Target, a bacterial HTH hxlR-type domain-containing protein: MEKDLYGICPYVTAQKLLTGKWTLLIMYQLSLKKMRFNELQRALPSLTQATLTKQLRMMSDNGLIIRTVYDQIPPKVEYSLSELGERFQPVLNAIQEWGTEYIDFLKGKSS

Starting design, a 68-residue minibinder: SKKLAKKITKKVWKEGEEADYPIDPDDIDEPYVYVAFYAKQYGGDEELIEETLKELKKFAKKWLKENE

Predicted structure:
Amino acid sequence: MEKDLYGICPYVTAQKLLTGKWTLLIMYQLSLKKMRFNELQRALPSLTQATLTKQLRMMSDNGLIIRTVYDQIPPKVEYSLSELGERFQPVLNAIQEWGTEYIDFLKGKSS
Amino acid sequence: SKKLAKKITKKVWKEGEEADYPIDPDDIDEPYVYVAFYAKQYGGDEELIEETLKELKKFAKKWLKENE
Repeated sequence: MEKDLYGICPYVTAQKLLTGKWTLLIMYQLSLKKMRFNELQRALPSLTQATLTKQLRMMSDNGLIIRTVYDQIPPKVEYSLSELGERFQPVLNAIQEWGTEYIDFLKGKSS
Repeated sequence: SKKLAKKITKKVWKEGEEADYPIDPDDIDEPYVYVAFYAKQYGGDEELIEETLKELKKFAKKWLKENE
């Protein structure tokens, strides 16, 4: 049922892309600058190296990020947003704004 | 030889980690130049390079599975 709407319904399509636990957080970090693998891991310290490797592969396969490899020994690798990933920035901003409001709601709710 | 390919694989993996080079097993041709650098230090040819790339892919896939 849901698979039949992927690529058809914008909400189903975006939801599938954003289902990953780390997708938004990695997108946010890469919106700040190009990053190396260990920079991303330090920014997200609960993320294991194996999980980060898988998340970056999935995001690259989905066209959100670019893995750039520089010829040297050992190779240098940097991750950056793709053109499609750069166009995601307004969505990140909207999520941040709404999320901040919801956090304030939660603080008032617990009192 | 296969024994030498496994030795180079472990060296490549360890030194890559130390230099912040995260090997992606689904793009195993990416480290070709890196692997060739070490294979040539042992007098190896294209056969050793290809054996080592195969061993590196196996090693990386196993590691990712075991460390999820």

The site combines a basic region of the target (Arg36, Lys54, Arg57 and Arg67) with a nonpolar patch formed by its Ile73–Pro74–Pro75 loop and strand residues Val69 and Val77. The binder meets it with the end of helix 1, the following loop and helix 2, while helix 3 rests on the target helix bearing Gln49, Ala50 and Thr53. All structures here are computer models, and every effect on binding is predicted from them, not measured.

Round 1 applies Ala19Ser and Leu64Lys to the starting design. Binder Ala19, in helix 1, makes a backbone hydrogen bond to target Arg36 and touches target Pro74; Leu64, in helix 3, lies against target Ala50 and Thr53. The result is a large predicted loss. No reliable complex emerges, so neither swap can be singled out, although a charged lysine plausibly suits the small nonpolar surface at target Ala50 poorly.

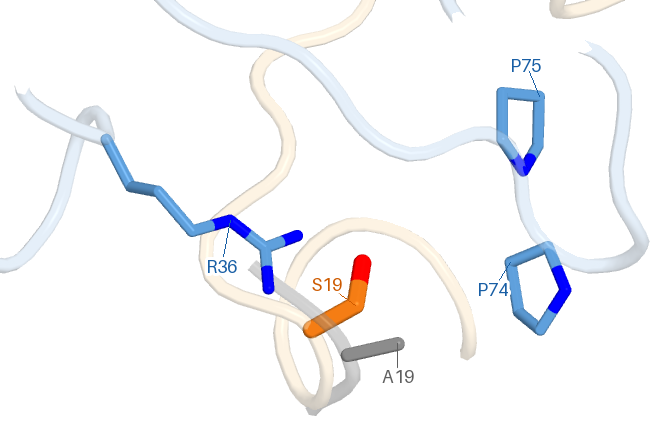
Ala19Ser laid onto the starting pose near target Arg36, Pro74 and Pro75, with the old side chain gray, the new one orange and target residues blue. The close-ups each come from a single predicted structure, whose polar contacts are dashed; some don't hold up in repeat predictions, and the text doesn't count them.

Round 2 combines two loop swaps, Tyr21Met and Asp26Glu. The tyrosine sits on target Pro75 and Val77, and the aspartate against target Arg57. This variant underperforms the starting design by a wide margin in silico and cannot be placed with confidence. A flexible methionine may be a poor substitute for a flat ring, but the pairing leaves the cause open.

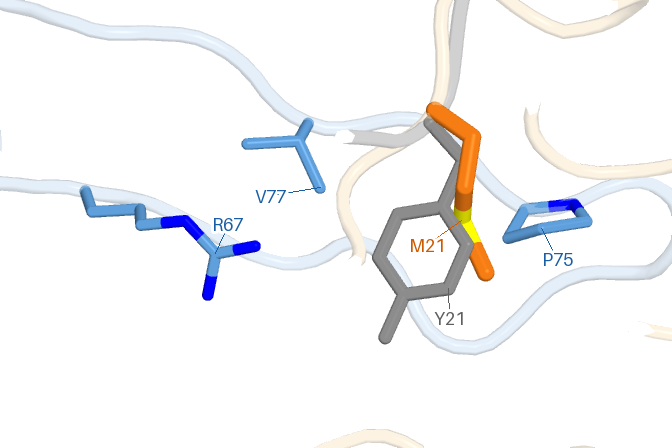
Tyr21Met beside target Arg67, Pro75 and Val77.

Round 3 tests Val33Asn in helix 2, where the valine only grazes target Ile73. The swap is predicted to strengthen binding, and the variant becomes the current lead. Asn33 contacts and hydrogen-bonds to target Asp71, while binder Glu15 gains contact with target Pro74. The likely reason is that an amide can donate a hydrogen bond at the polar edge of the patch, which valine's side chain cannot.

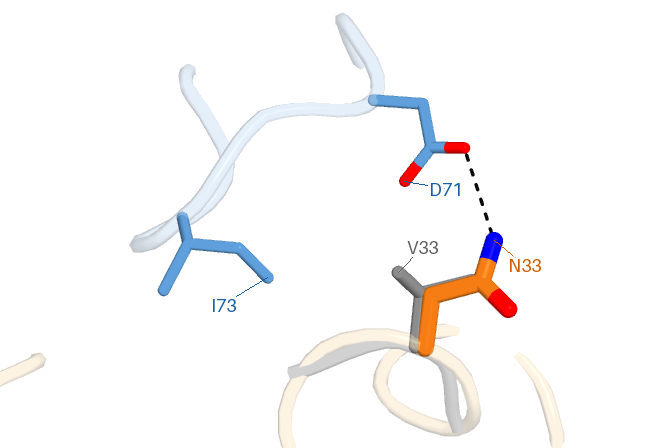
Val33Asn with target Asp71 and Ile73.

In round 4 the swaps are Glu30Arg and Glu68Asp. Glu30, in helix 2, forms a salt bridge with target Arg67 and touches target Val69; the binder's terminal Glu68 pairs with target Lys54. The variant is expected to be a much weaker binder than the current lead. It has no dependable pose, but repulsion between the two arginines is a reasonable inference, and the shorter aspartate may also reach its partner less easily.

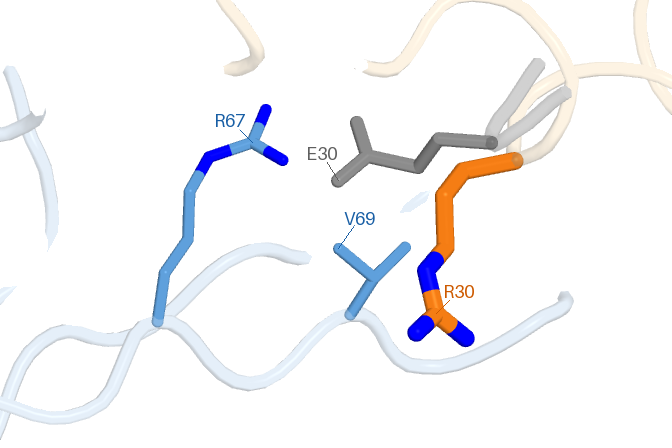
Glu30Arg near target Arg67 and Val69.

Round 5 makes the single swap Phe37Lys in helix 2, where the binder's ring leans on target Ile73. Predicted binding is essentially unchanged, and the swap is not kept. Lysine maintains that contact, presumably through its hydrocarbon stem, so a ring seems unnecessary here. Binder Tyr21 picks up target Pro74, while the contacts gained in round 3 disappear.

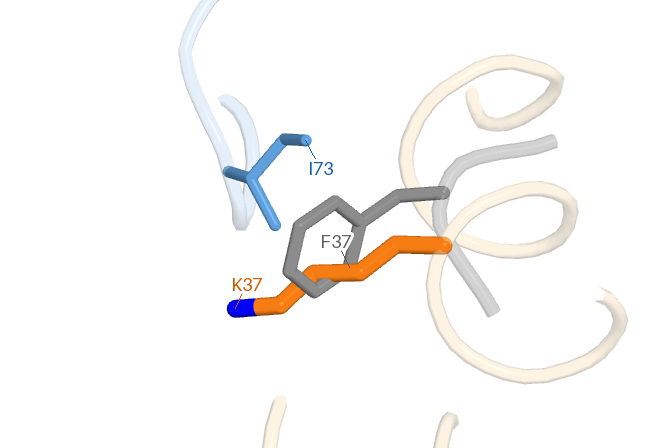
Phe37Lys next to target Ile73.

Round 6 exchanges two aromatics, Tyr21Phe and Trp63Tyr. Tyr21 covers target Pro75 and Val77, and Trp63, in helix 3, covers target Gln49 and Ala50. Together they are predicted to weaken binding sharply. With no trustworthy pose to inspect, the missing hydroxyl at position 21, the smaller ring at 63 or both could be responsible.

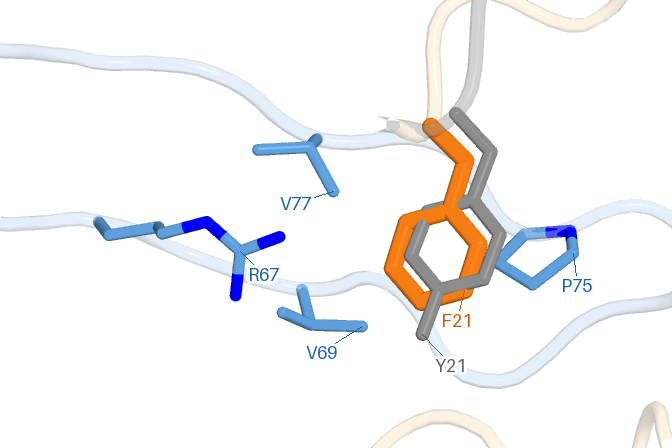
Tyr21Phe among target Arg67, Val69, Pro75 and Val77.

Round 7 introduces Asp26Glu and Asp27Arg, at loop positions that only brush target Arg57 in the current lead. The pair yields a predicted gain and is carried forward. Glu26 now lies against target Arg57, Arg27 against target Arg67, and binder Asp24 against target Thr53. Binder Pro22 loses its contacts with target Arg67 and Val77, and Asn33 its packing against target Asp71. Longer side chains may bridge the gap better, though the contacts do not explain why Arg27 is tolerated beside a like charge.

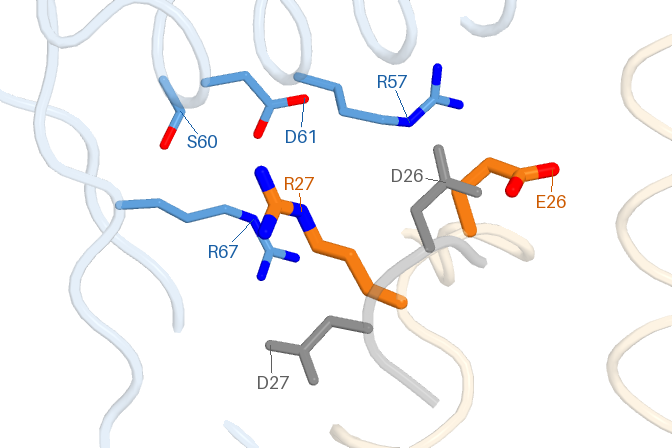
Asp26Glu and Asp27Arg with target Arg57, Ser60, Asp61 and Arg67.

Round 8 pairs Phe37Asn with Asn67Ile. Binder Phe37 rests on target Ile73, while Asn67, at the end of helix 3, skims target Thr48 and Ala50. The variant underperforms the current lead in silico. Asn37 still reaches target Ile73, but Ile67 finds no consistent partner. A polar amide on a nonpolar surface and an unengaged isoleucine could each carry a cost.

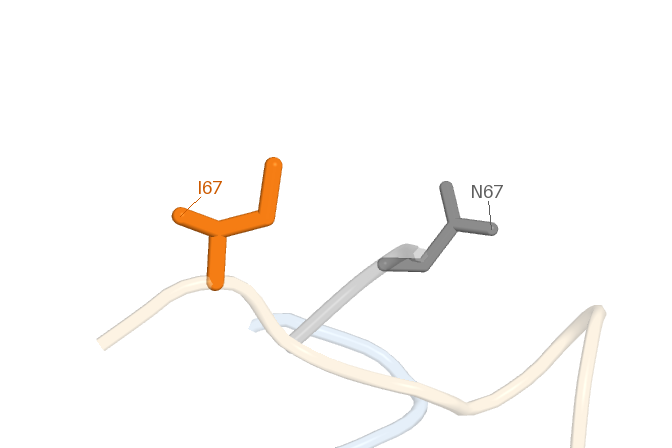
Asn67Ile, with the earlier binder laid onto the new pose and no target residue near enough to draw.

Round 9 tests Glu30Leu alone, replacing the acid that pairs with target Arg67 and touches target Val69. A large predicted loss follows, with no credible bound arrangement. Leucine could offer nonpolar contact but no salt bridge, which suggests that the carboxylate is what matters here.

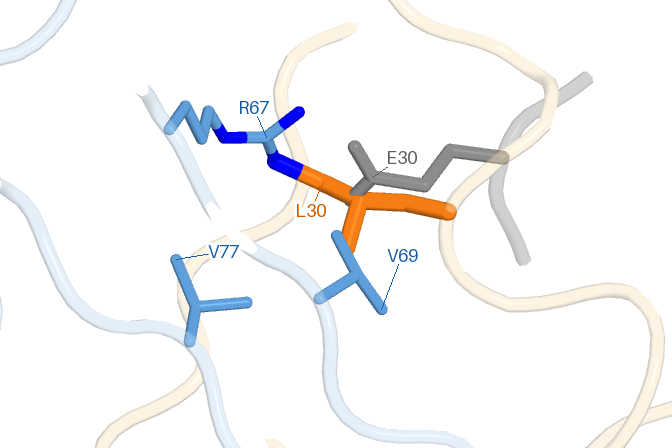
Glu30Leu near target Arg67, Val69 and Val77.

Round 10 combines Tyr21Trp, at the contact with target Pro75 and Val77, and Glu30Asp, at the contact with target Arg67 and Val69. Binding is predicted to weaken greatly, and the binder's placement becomes uncertain. Both swaps preserve chemical class, so size or reach probably matters at one or both positions.

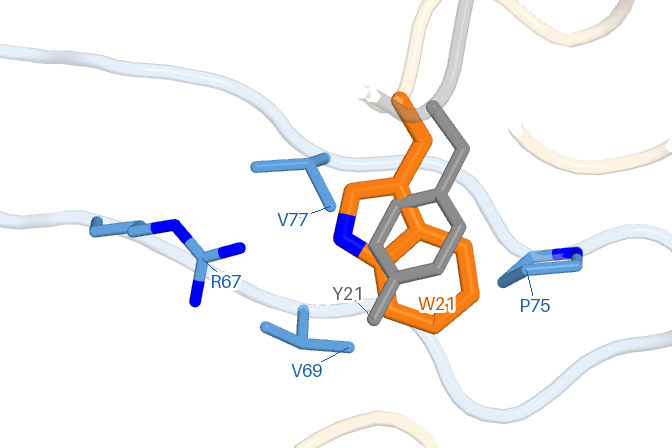
Tyr21Trp among target Arg67, Val69, Pro75 and Val77.

In round 11, Tyr21Ala removes the ring that lies on target Pro75 and Val77. The variant is expected to be a weaker binder than the current lead. Ala21 retains only the valine contact. The binder also loses the Asp20 backbone hydrogen bond to target Arg36 and the packing of its Glu15 and Glu30, while its Glu17 and Trp63 gain contacts with target Gln49 and Ala50, respectively. The ring thus appears to help seat the wider interface.

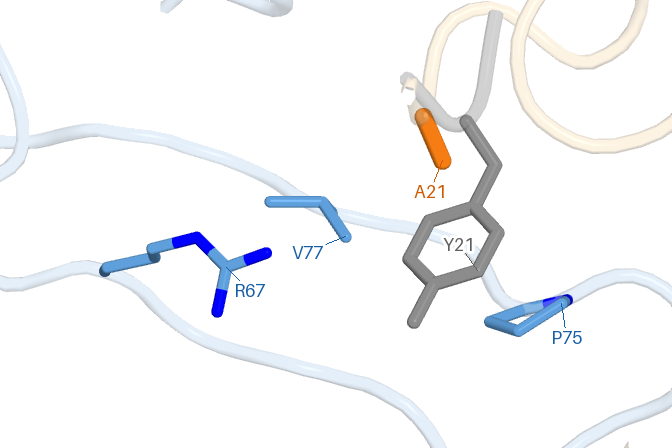
Tyr21Ala beside target Arg67, Pro75 and Val77.

Round 12 joins Ala19Ser to Tyr34Leu. Ala19 engages target Arg36 and Pro74, and Tyr34, in helix 2, spans target Ile73, Pro74 and Pro75. This design outperforms the current lead in silico and replaces it. Ser19 keeps alanine's contacts, Leu34 sits on target Ile73 and Pro74, and binder Asn33 takes over from binder Phe37 against target Ile73. Leucine may fit this nonpolar loop more snugly, though neither swap is isolated. Serine's acceptability here points toward Leu64Lys as the liability in round 1.

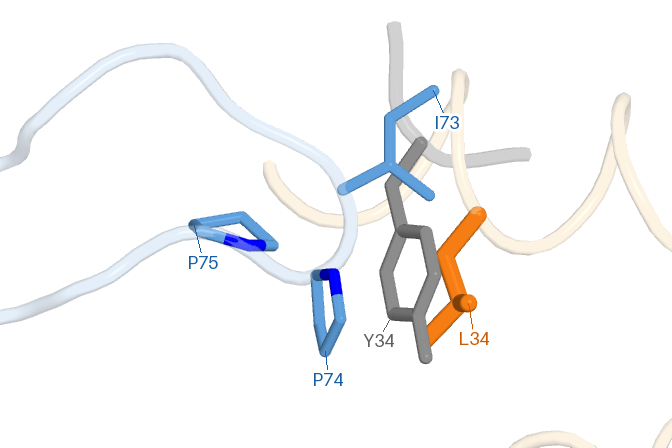
Tyr34Leu against target Ile73, Pro74 and Pro75.

Round 13 applies Ser19Thr and Tyr21Ala. The serine contacts target Arg36 and Pro74, and the tyrosine target Pro75 and Val77. The outcome is a predicted loss. Thr19 preserves serine's contacts, but Ala21 again misses target Pro75, and binder Asp20 again loses its backbone hydrogen bond. Binder Leu34 leaves the target loop, and a new salt bridge from Arg27 to target Asp61 apparently fails to compensate. The resemblance to round 11 implicates the missing ring.

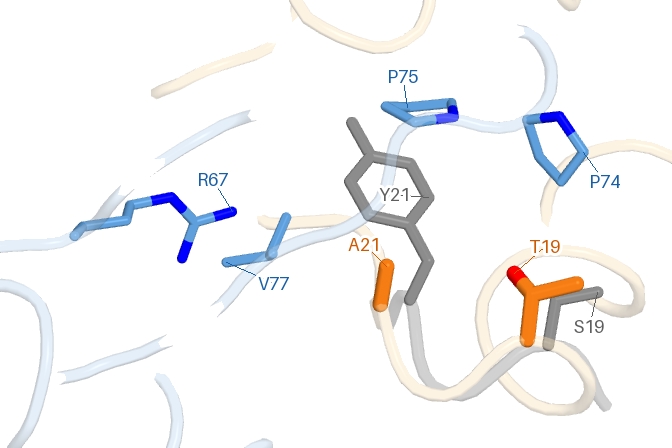
Ser19Thr and Tyr21Ala with target Arg67, Pro74, Pro75 and Val77.

Round 14 alters neighbors in helix 2 with Asn33Trp and Leu34Val. Both outgoing residues touch target Ile73, and the leucine also meets target Pro74. The variant underperforms heavily in silico. Trp33 shifts to target Asp71 and Val34 to target Pro75, while binder Phe37 returns to target Ile73. The backbone bond from Asp20 to target Arg36 and the contact from Glu30 to target Val69 vanish, suggesting that the redistributed bulk disturbs how the binder sits.

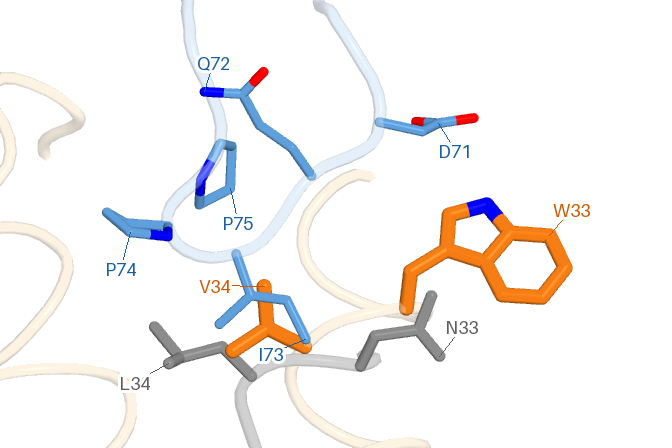
Asn33Trp and Leu34Val along the target loop from Asp71 to Pro75.

Round 15 tries Arg27Asp with Leu34Trp. Arg27 lies against target Arg67 and near target Arg57, while Leu34 rests on target Ile73 and Pro74. The pair is predicted to weaken binding by a wide margin. Asp27 makes no lasting contact despite its complementary charge. Trp34 spans target Ile73 to Pro75, and binder Phe37 replaces Asn33 against that loop. Lost reach at 27 or excess bulk at 34 would each fit the earlier rounds.

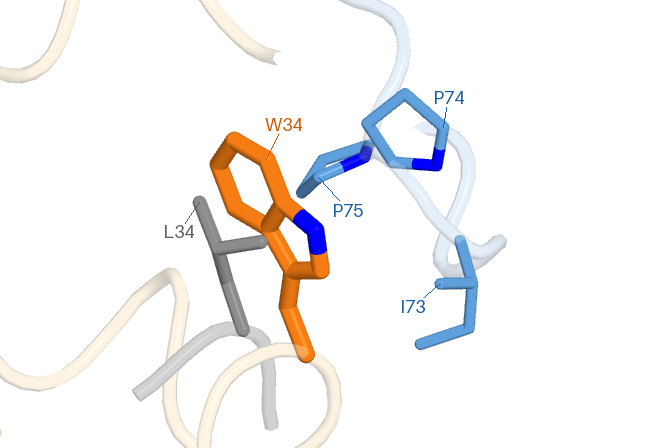
Leu34Trp against target Ile73, Pro74 and Pro75.

Round 16 makes the swap Glu26Gln, where the glutamate lies along target Arg57. The predicted loss is large, and no convincing complex is obtained. Glutamine is nearly the same size but neutral, so the negative charge probably matters, perhaps by offsetting the closeness of binder Arg27 to the target's arginines.

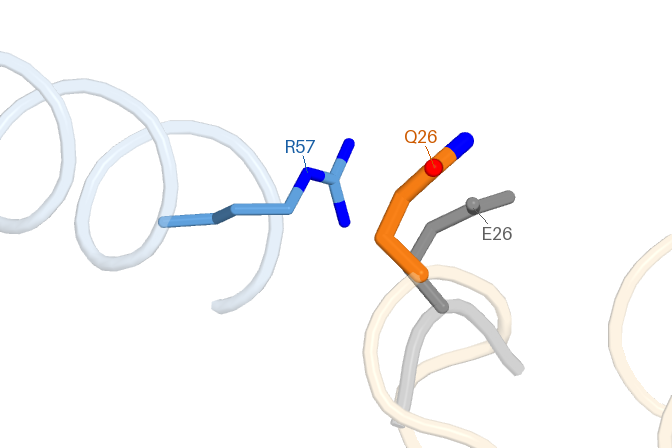
Glu26Gln beside target Arg57.

The best design overall comes from round 12. It carries Ala19Ser, Asp26Glu, Asp27Arg, Val33Asn and Tyr34Leu, has a confidently modelled interface, and is expected to be a much stronger binder than the start.

Its sequence: SKKLAKKITKKVWKEGEESDYPIDPERIDEPYNLVAFYAKQYGGDEELIEETLKELKKFAKKWLKENE

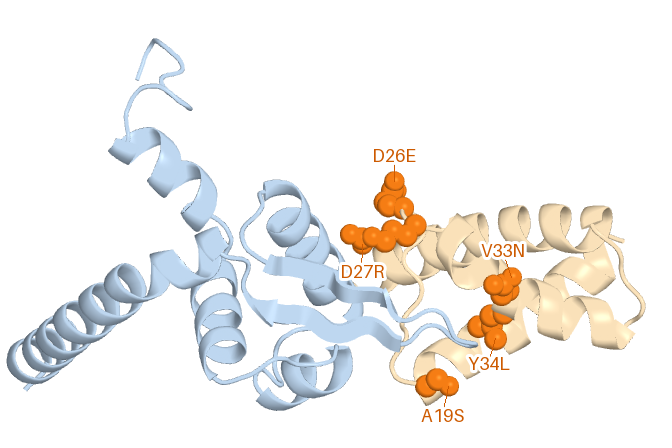
The whole complex, with the target pale blue, the binder pale orange and side chains that differ from the start as orange spheres.

Against this target, the predictions favor glutamates at binder positions 26 and 30, facing target Arg57 and Arg67, and tyrosine at 21, over target Pro75 and Val77. Single swaps support all three, as well as asparagine over valine at 33, although its hydrogen bond to target Asp71 does not persist in the best design. Paired swaps suggest a medium-sized aliphatic residue at 34, on target Ile73 and Pro74, and a long side chain at 27. Position 19 works through its backbone and accommodates serine, while 37 accepts phenylalanine or lysine.

Binder Asp20 (with target Arg36 and Asn38), Pro22 (with target Phe37 and Gln49) and Asp24 (with target Thr53 and Arg57) also carry the modelled interface but are never varied. Binder Trp63, Leu64 and Glu68 change only in unfavorable pairs, so retaining them is the cautious choice. The predictions disfavor neutralizing the acids at 26 or 30 and removing the ring at 21, and, less certainly, placing tryptophan at 33 or 34 or lysine at 64.